User: Which surface of the target does this minibinder cover? The target is the 26S proteasome non-ATPase regulatory subunit 1-like protein of Diaphorina citri, possibly just one domain of it.

Target sequence: MIELKEFSLKKLNDIVDDFWPEVSEAIQKIEILHEDKGFPQYKLAALVASKVYFHLGSFSDSLQYALGAGDLFDVRNDTVYVKTIICKYSNIQIFRYSNVQIFRYSNSTKNFLS

Starting binder, 91 residues: NLSDPNVSPADRREIERKLRRVRDLYDELDAANNDRSLSPSERKRKRDRIIAELIAAIQDALDERPGAGASAAVAPLLDLLFKALDEQARQ

A model of the two together, with the target as the first chain:
């Protein structure tokens, strides 16, 4: 039943900030649900995975899954999670187009994270 | 296991009762899935009822997480949520 999977993902998303070590034990199940594009909440699975990887300190994987969450990743949310992902993304773009010295002059990236 | 000293004996018994109800509902769901005497429409109605009861029972167990020993009490609830992620893969 789709309703039970959706209920479970919503509850996992509600508690992941407090219980990410335990939620990480199911990370492969959550990743499989994201890969199933026929599952209506596959983007929510990506959001939960992104938050788990954020707490694990794996910011590249966290960013990858945040992108997979699409509009469920709310850039307006003022949390350390959102700020960290935006900073990681911005640093990748600056590095690709500019040398390290331009990155050192970009105060907007650092101010964005507070 | 709810052996955390921050969880009172009464709270421990209440959490254990709620976890047993969830496990019993999963057993009912498995029995309904394998009951060859049910028509497809009878099986669907029975599964839908059991799933609604499961969602309510899991929510009730999560709402009874007092501040004492929350991590120890959460592990069995997380196992039930992980089982919920899997149960519909076979349908």
């Amino acid at each position: 039943m789709i309703e039970l999977k959706e209920f479970s993902l919503k509850k996992l998303n509600d508690i992941v900030d407090d219980f990410w070590p335990e939620v990480s034990e199911a990370i492969q199940k959550i990743e499989i649900l994201h890969e199933d594009k026929g599952f209506p909440q596959y983007k929510l699975a990506a959001l939960v995975a992104s938050k788990v990887y954020f707490h694990l300190g794996s910011f590249s994987d966290s960013l990858q899954y945040a992108l997979g969450a699409g509009d469920l990743f709310d850039v307006r949310n003022d949390t350390v999670y959102v700020k960290t992902i935006i900073c990681k993304y911005s640093n990748i773009q600056i590095f690709r187009y500019s040398n390290v010295q331009i990155f050192r002059y970009s105060n907007s990236t650092k101010n964005f994270l507070s | 296991n709810l052996s955390d000293p921050n969880v009172s004996p009464a709270d421990r018994r209440e959490i254990e009762r709620k976890l047993r109800r969830v496990r019993d509902l999963y057993d009912e769901l498995d029995a309904a899935n394998n009951d060859r005497s049910l028509s497809p429409s009878e099986r669907k109605r029975k599964r839908d009822r059991i799933i609604a009861e499961l969602i309510a029972a899991i929510q009730d167990a999560l709402d009874e997480r007092p501040g004492a020993g929350a991590s120890a009490a959460v592990a069995p609830l997380l196992d039930l949520l992980f089982k919920a992620l899997d149960e519909q893969a076979r349908q």

Advisor: The site is a mostly helical surface near the start of the target sequence, where leucines, isoleucines and phenylalanines lie among charged side chains. All structures and binding outcomes here are computational estimates, with no measurement behind them.

User: What does L78M/L85R do to the binder?

Advisor: It is predicted to destabilize the complex. Two helix 3 leucines become a flexible methionine and a charged arginine. Neither the start nor the mutant has a reliable placement on the target, so contacts cannot explain the loss.

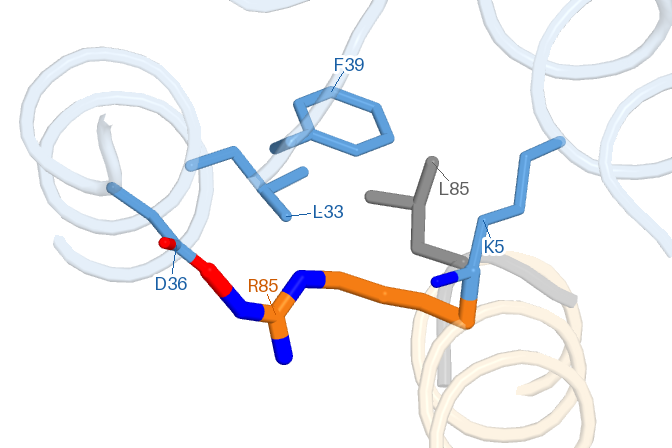
L85R is overlaid near target K5, L33, D36 and F39, with the old side chain gray, the new one orange and target residues blue. These views use one predicted model apiece and draw its polar contacts as dashes; the text follows the consensus of the predictions, so the two can differ.

User: And A70L/L78A?

Advisor: Predicted binding is reduced. A loop gains a leucine while helix 3 loses one, but the binder's position stays uncertain and neither change can be singled out.

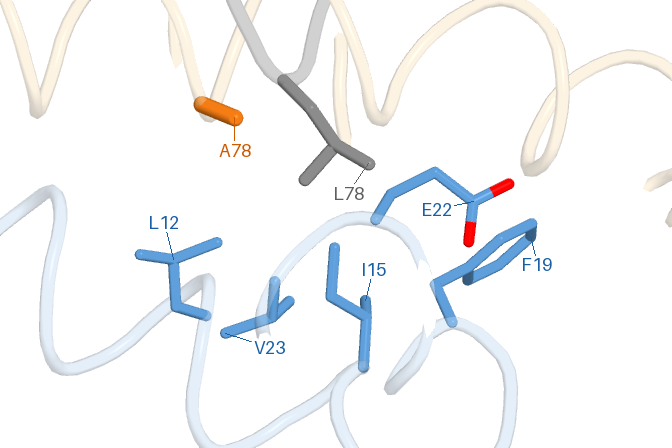
L78A is shown with target L12, I15, F19, E22 and V23.

User: How does D48A/L54P/L81G/D86E fare?

Advisor: It gives a predicted loss, again without dependable contacts. Proline in helix 2 and glycine in helix 3 could each weaken their helix, though that is only an inference.

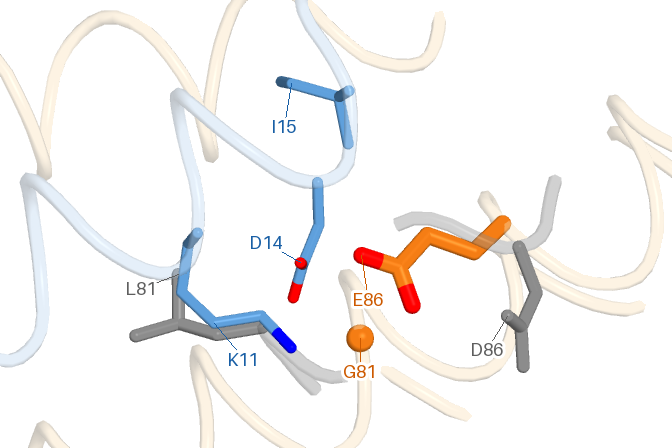
An overlay shows L81G/D86E with target K11, D14 and I15.

User: What about D48W/E87K?

Advisor: This mutant is predicted to destabilize the complex, so the start remains the incumbent. Two acids give way to a bulky ring in helix 2 and a positive charge in a loop. No trustworthy arrangement emerges to explain the result.

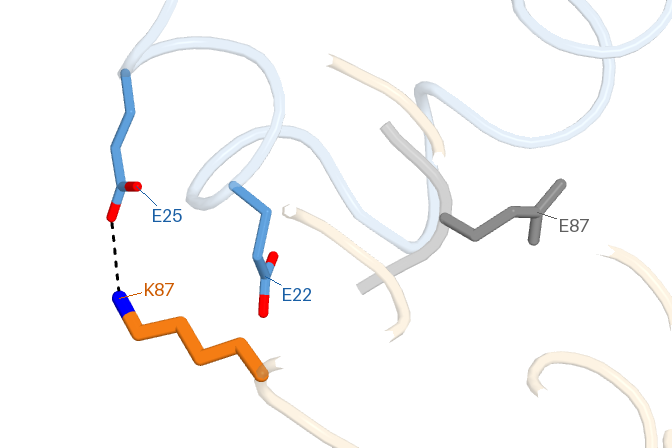
An overlay shows E87K with target E22 and E25.

User: What happens with R65M/V74I?

Advisor: Predicted binding is improved, and this becomes the incumbent. The binder now takes a defined position, with I74 in helix 3 against target F19 and M65 in helix 2 grazing target I15. Both changes add nonpolar character, which plausibly suits this hydrophobic patch.

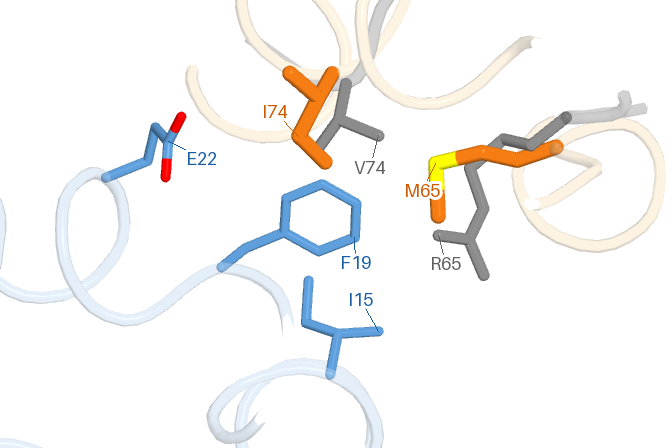
R65M/V74I is shown with target I15, F19 and E22.

User: And L29W/F82W on that background?

Advisor: The predicted loss is large. In the incumbent, L29 in helix 1 meets target M1, and F82 in helix 3 rests on target V23 and A26. The mutant can no longer be placed reliably, perhaps because one or both tryptophans are too bulky.

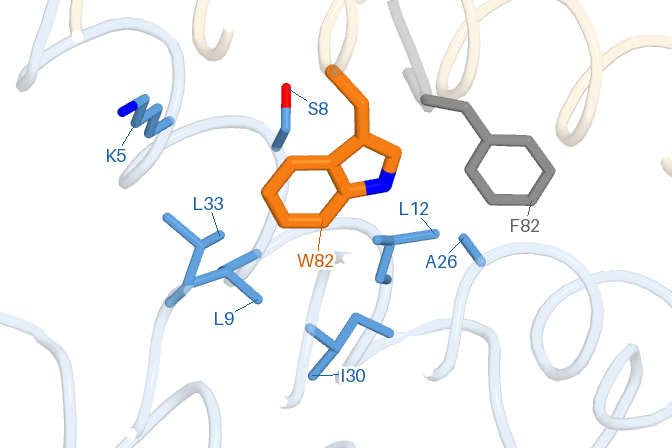
F82W is laid onto the earlier pose near target L12, A26, I30 and L33.

User: What comes of A75H/A84G?

Advisor: A large predicted gain makes it the incumbent. Both changes lie in helix 3. H75 reaches target E22, where alanine had no lasting contact. A84 sat against target L4, whereas G84 only brushes target L4, K5 and S8, and binder Q59 loses target F7. Histidine may supply a useful polar neighbor for the glutamate, and glycine may let the helix settle closer, but their contributions are not separated.

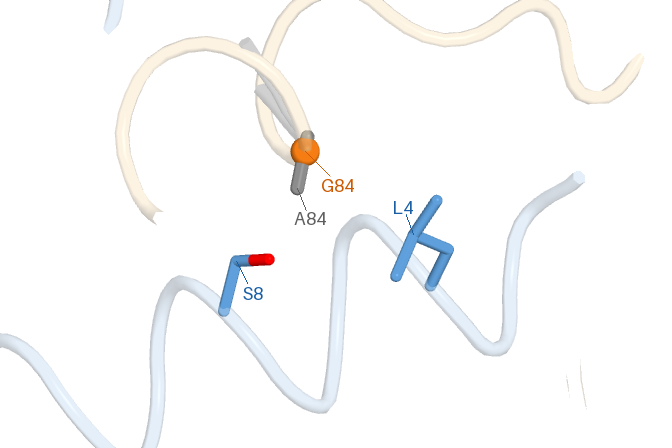
A84G is shown with target L4 and S8.

User: How about L81T/F82W/L85V/D86E?

Advisor: Predicted binding is sharply reduced, and the placement becomes uncertain. In the incumbent's helix 3, L81, F82 and L85 all meet target L12 and together reach from target S8 to L33, while D86 forms a salt bridge with target K29. Shortening both leucines while enlarging the ring may spoil that fit, even though the acidic charge is kept.

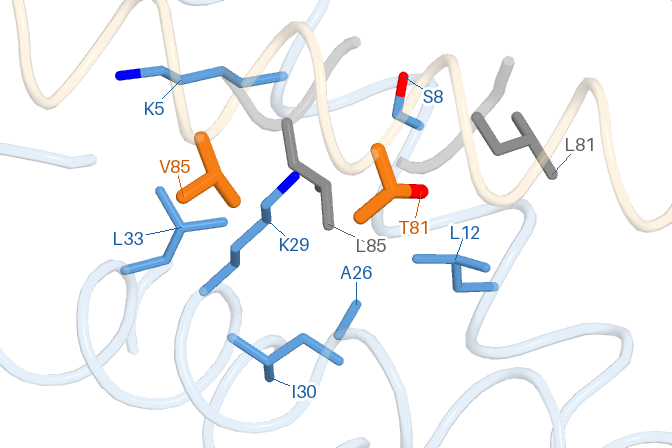
L81T/L85V is laid onto the earlier pose near target S8, L12, K29 and L33.

User: What does L78Y/L81I do?

Advisor: It is predicted to destabilize the complex. In helix 3, position 78 trades target E22 for I15 and F19. I81 keeps target S8 and L12 and adds a backbone hydrogen bond to S8, but loses target K11. Binder F82 gains target E22, while binder L85 loses target L33. The new contacts may come at the cost of how well the helix sits.

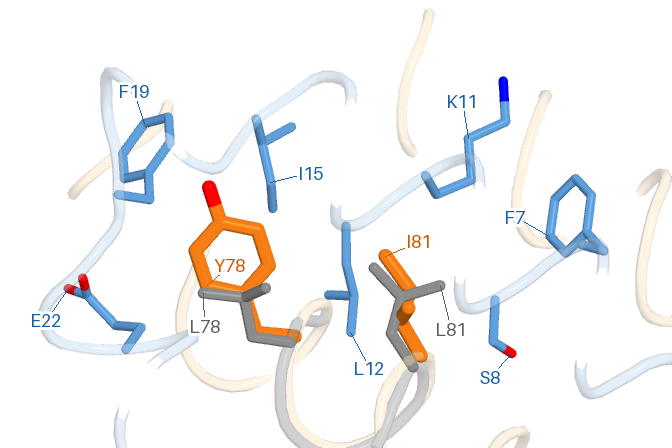
L78Y/L81I is shown with target S8, K11, L12, I15, F19 and E22.

User: And Y26A/L54W?

Advisor: That brings a large predicted loss. Y26 in helix 1 lay against target L4, which L54 in helix 2 also touched lightly. Neither replacement holds a steady contact, although binder L81 gains a backbone hydrogen bond to target S8. Uncovering target L4 or disturbing the binder's own packing could be responsible.

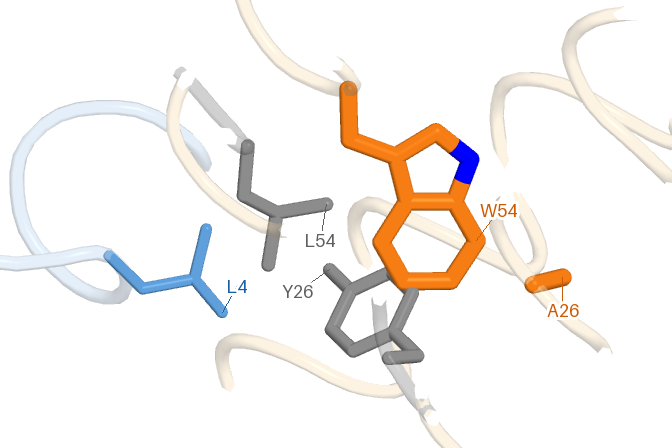
Y26A/L54W is shown with target L4.

User: What is the result of I55A/I74D?

Advisor: Predicted binding is essentially unchanged, and the incumbent stays. A55 in helix 2 keeps target F7 and adds target I2, while D74 in helix 3 still meets target F19. Binder I51 and L78 pick up target I2 and F19, respectively, which may offset the nonpolar surface given up.

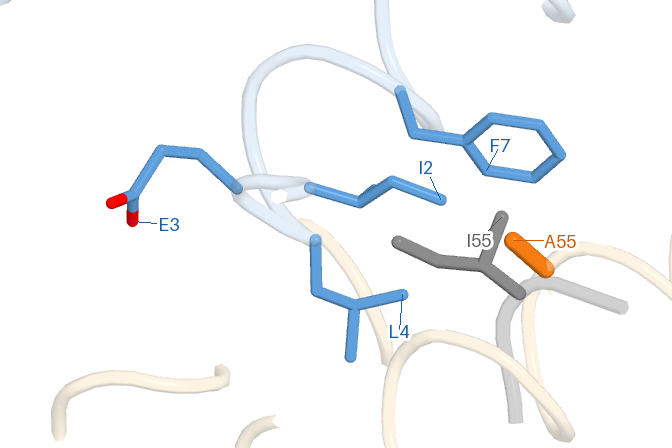
I55A is shown with target I2, E3, L4 and F7.

User: How does R47K/L54I/I74K/G84R do?

Advisor: It is predicted to destabilize the complex greatly, leaving no reliable arrangement. The helix 2 changes are conservative, at positions with little or no target contact. In helix 3, lysine replaces the isoleucine on target F19, and arginine replaces the glycine beside target L4, K5 and S8. Crowding at 84 is plausible but not isolated.

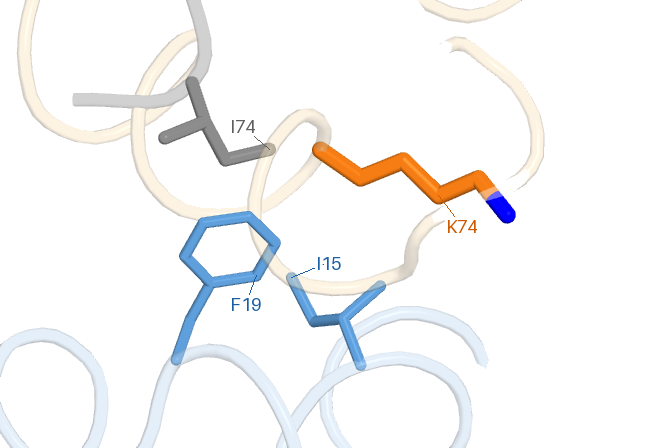
I74K is laid onto the earlier pose near target I15 and F19.

User: What about L29F/I55N/I74K/L85E?

Advisor: Predicted binding is greatly reduced, with no clear placement. Binder L29 only grazed target L4, but I55 met target F7, I74 met target F19, and L85 covered target S8, L9, L12 and L33. Making those three polar or charged together probably removes too much hydrophobic packing.

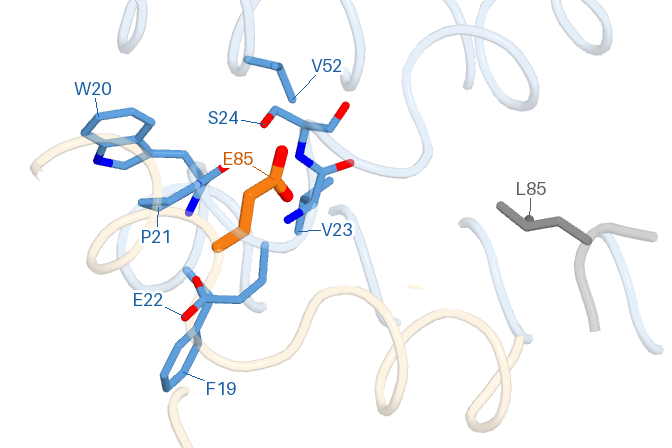
L85E is laid onto the earlier pose, with target F19, W20, E22 and V23 drawn.

User: And L29I/I74L/L81F/F82L?

Advisor: The predicted loss is large, although every side chain stays hydrophobic. Binder L81 lay on target S8, K11 and L12, and binder F82 on target L12, V23 and A26. Swapping them, while altering the branching at 29 and 74, leaves no dependable pose. Shape seems to matter as well as hydrophobicity.

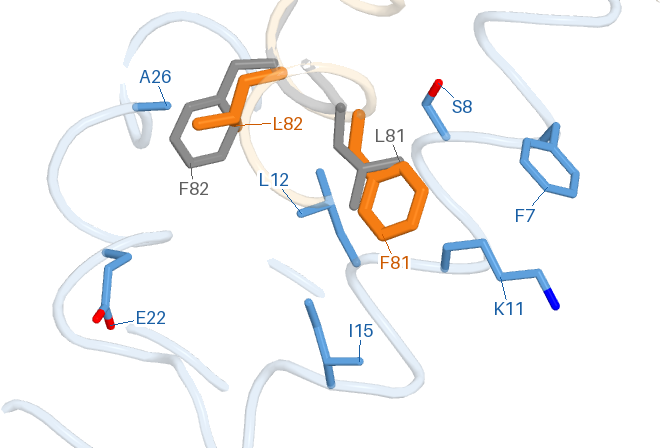
L81F/F82L is shown with target S8, K11, L12 and A26.

User: What does Y26F/L62Y/P66M/G67R give?

Advisor: It is predicted to stabilize the complex and becomes the incumbent. In helix 2, Y62 keeps target K11 and adds I15, M66 reaches target F19 where proline had no steady contact, and position 67 stays off the target. Binder F26 retains target L4. Binder S71 and I74 gain target F19 and E22, respectively, and H75 hydrogen-bonds to target E25. Fuller burial of target I15 and F19 may explain the gain.

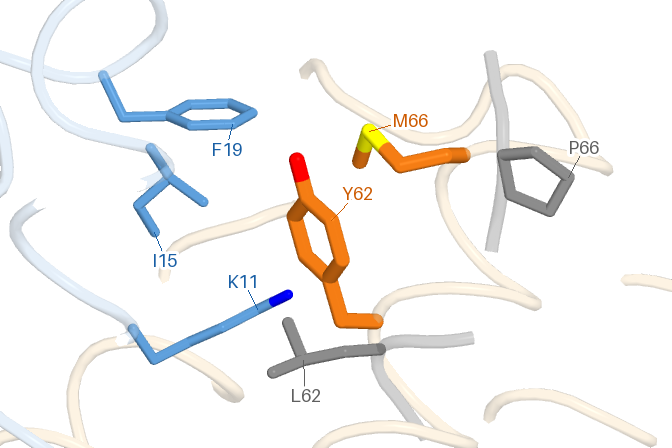
L62Y/P66M is shown with target K11, I15 and F19.

User: How does F26Y/Y62I/M66F/E87W compare?

Advisor: It yields a predicted gain and takes over as incumbent. F66 spans target I15, D18 and F19, where methionine met only F19, while I62 keeps just target K11. Loop residue W87 lies on target L4 as glutamate did, and the restored Y26 only skims it. Binder Q59, M65 and L78 gain target K11, F19 and V23, respectively. Binder I51 and F82 lose target L4 and V23, and the hydrogen bond to target E25 goes. The broad rings at 66 and 87 may cover the hydrophobic patches better.

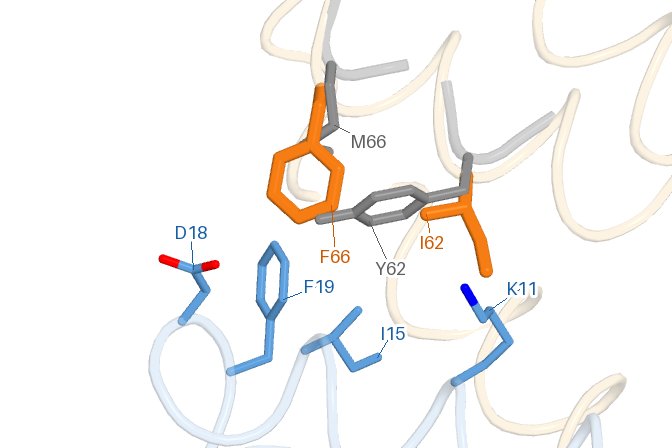
Y62I/M66F is shown with target K11, I15, D18 and F19.

User: And I55K/L81Q/F82W/W87Q?

Advisor: Predicted binding is sharply reduced. K55 keeps target F7 and adds a salt bridge to target E3. Q81 hydrogen-bonds to target S8 but gives up target K11 and L12, while W82 has the same partners as phenylalanine. Q87 leaves target L4 and barely reaches K5, and binder Q59 loses target K11. The new polar bonds apparently cannot repay the lost nonpolar packing.

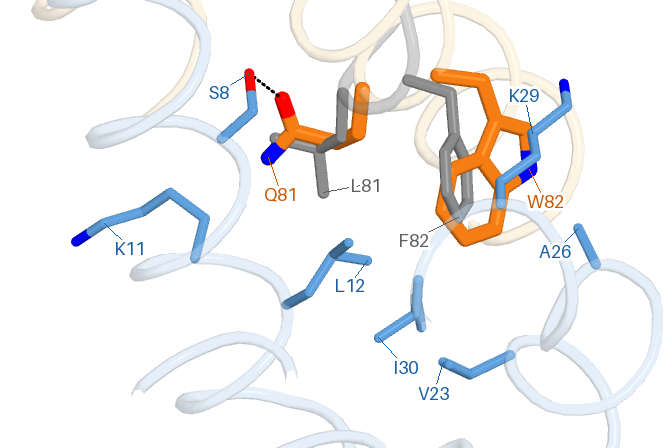
L81Q/F82W is shown with target S8, K11, L12, A26, K29 and I30.

User: Which design is best overall, and what does this target want?

Advisor: The best is the incumbent produced by F26Y/Y62I/M66F/E87W. Relative to the start it carries L62I/R65M/P66F/G67R/V74I/A75H/A84G/E87W, with greatly improved predicted binding and a confidently modelled interface.

Its sequence: NLSDPNVSPADRREIERKLRRVRDLYDELDAANNDRSLSPSERKRKRDRIIAELIAAIQDAIDEMFRAGASAAIHPLLDLLFKGLDWQARQ

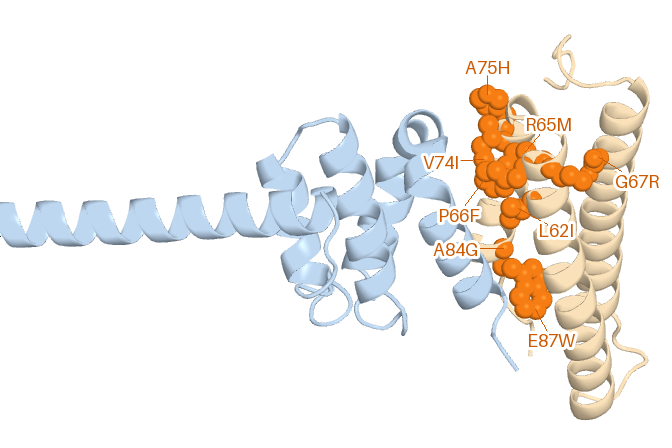
The whole complex is shown with the target pale blue, the binder pale orange and side chains that differ from the start as orange spheres.

The predictions favor a closely fitted hydrophobic center on binder helix 3: leucine at 81 against target S8, K11 and L12, phenylalanine at 82 against target L12, A26, K29 and I30, and leucine at 85 against target K5, S8, L9 and L33. Binder L78 extends this strip to target E22 and V23. Histidine at 75 and glycine at 84 are favored as a pair, though neither is a main contact in the best design.

On one flank, they favor surrounding target F19 with binder M65, F66 and I74. On the other, binder L54 and W87 cover target L4, and I55 and I58 cover target F7. Between them, binder Q59 hydrogen-bonds to target K11, which I62 also meets. Positions 55 and 74 have some latitude, since alanine and aspartate are tolerated there together.

The predictions disfavor mutants with polar replacements at 81 or 85, tryptophan at 82, substitutes for L78 or L54, or the side chains at 81 and 82 exchanged. Those changes all come in combinations, so individual blame is uncertain. Overall, they favor preserving the shape of the central packing and extending nonpolar coverage at its edges.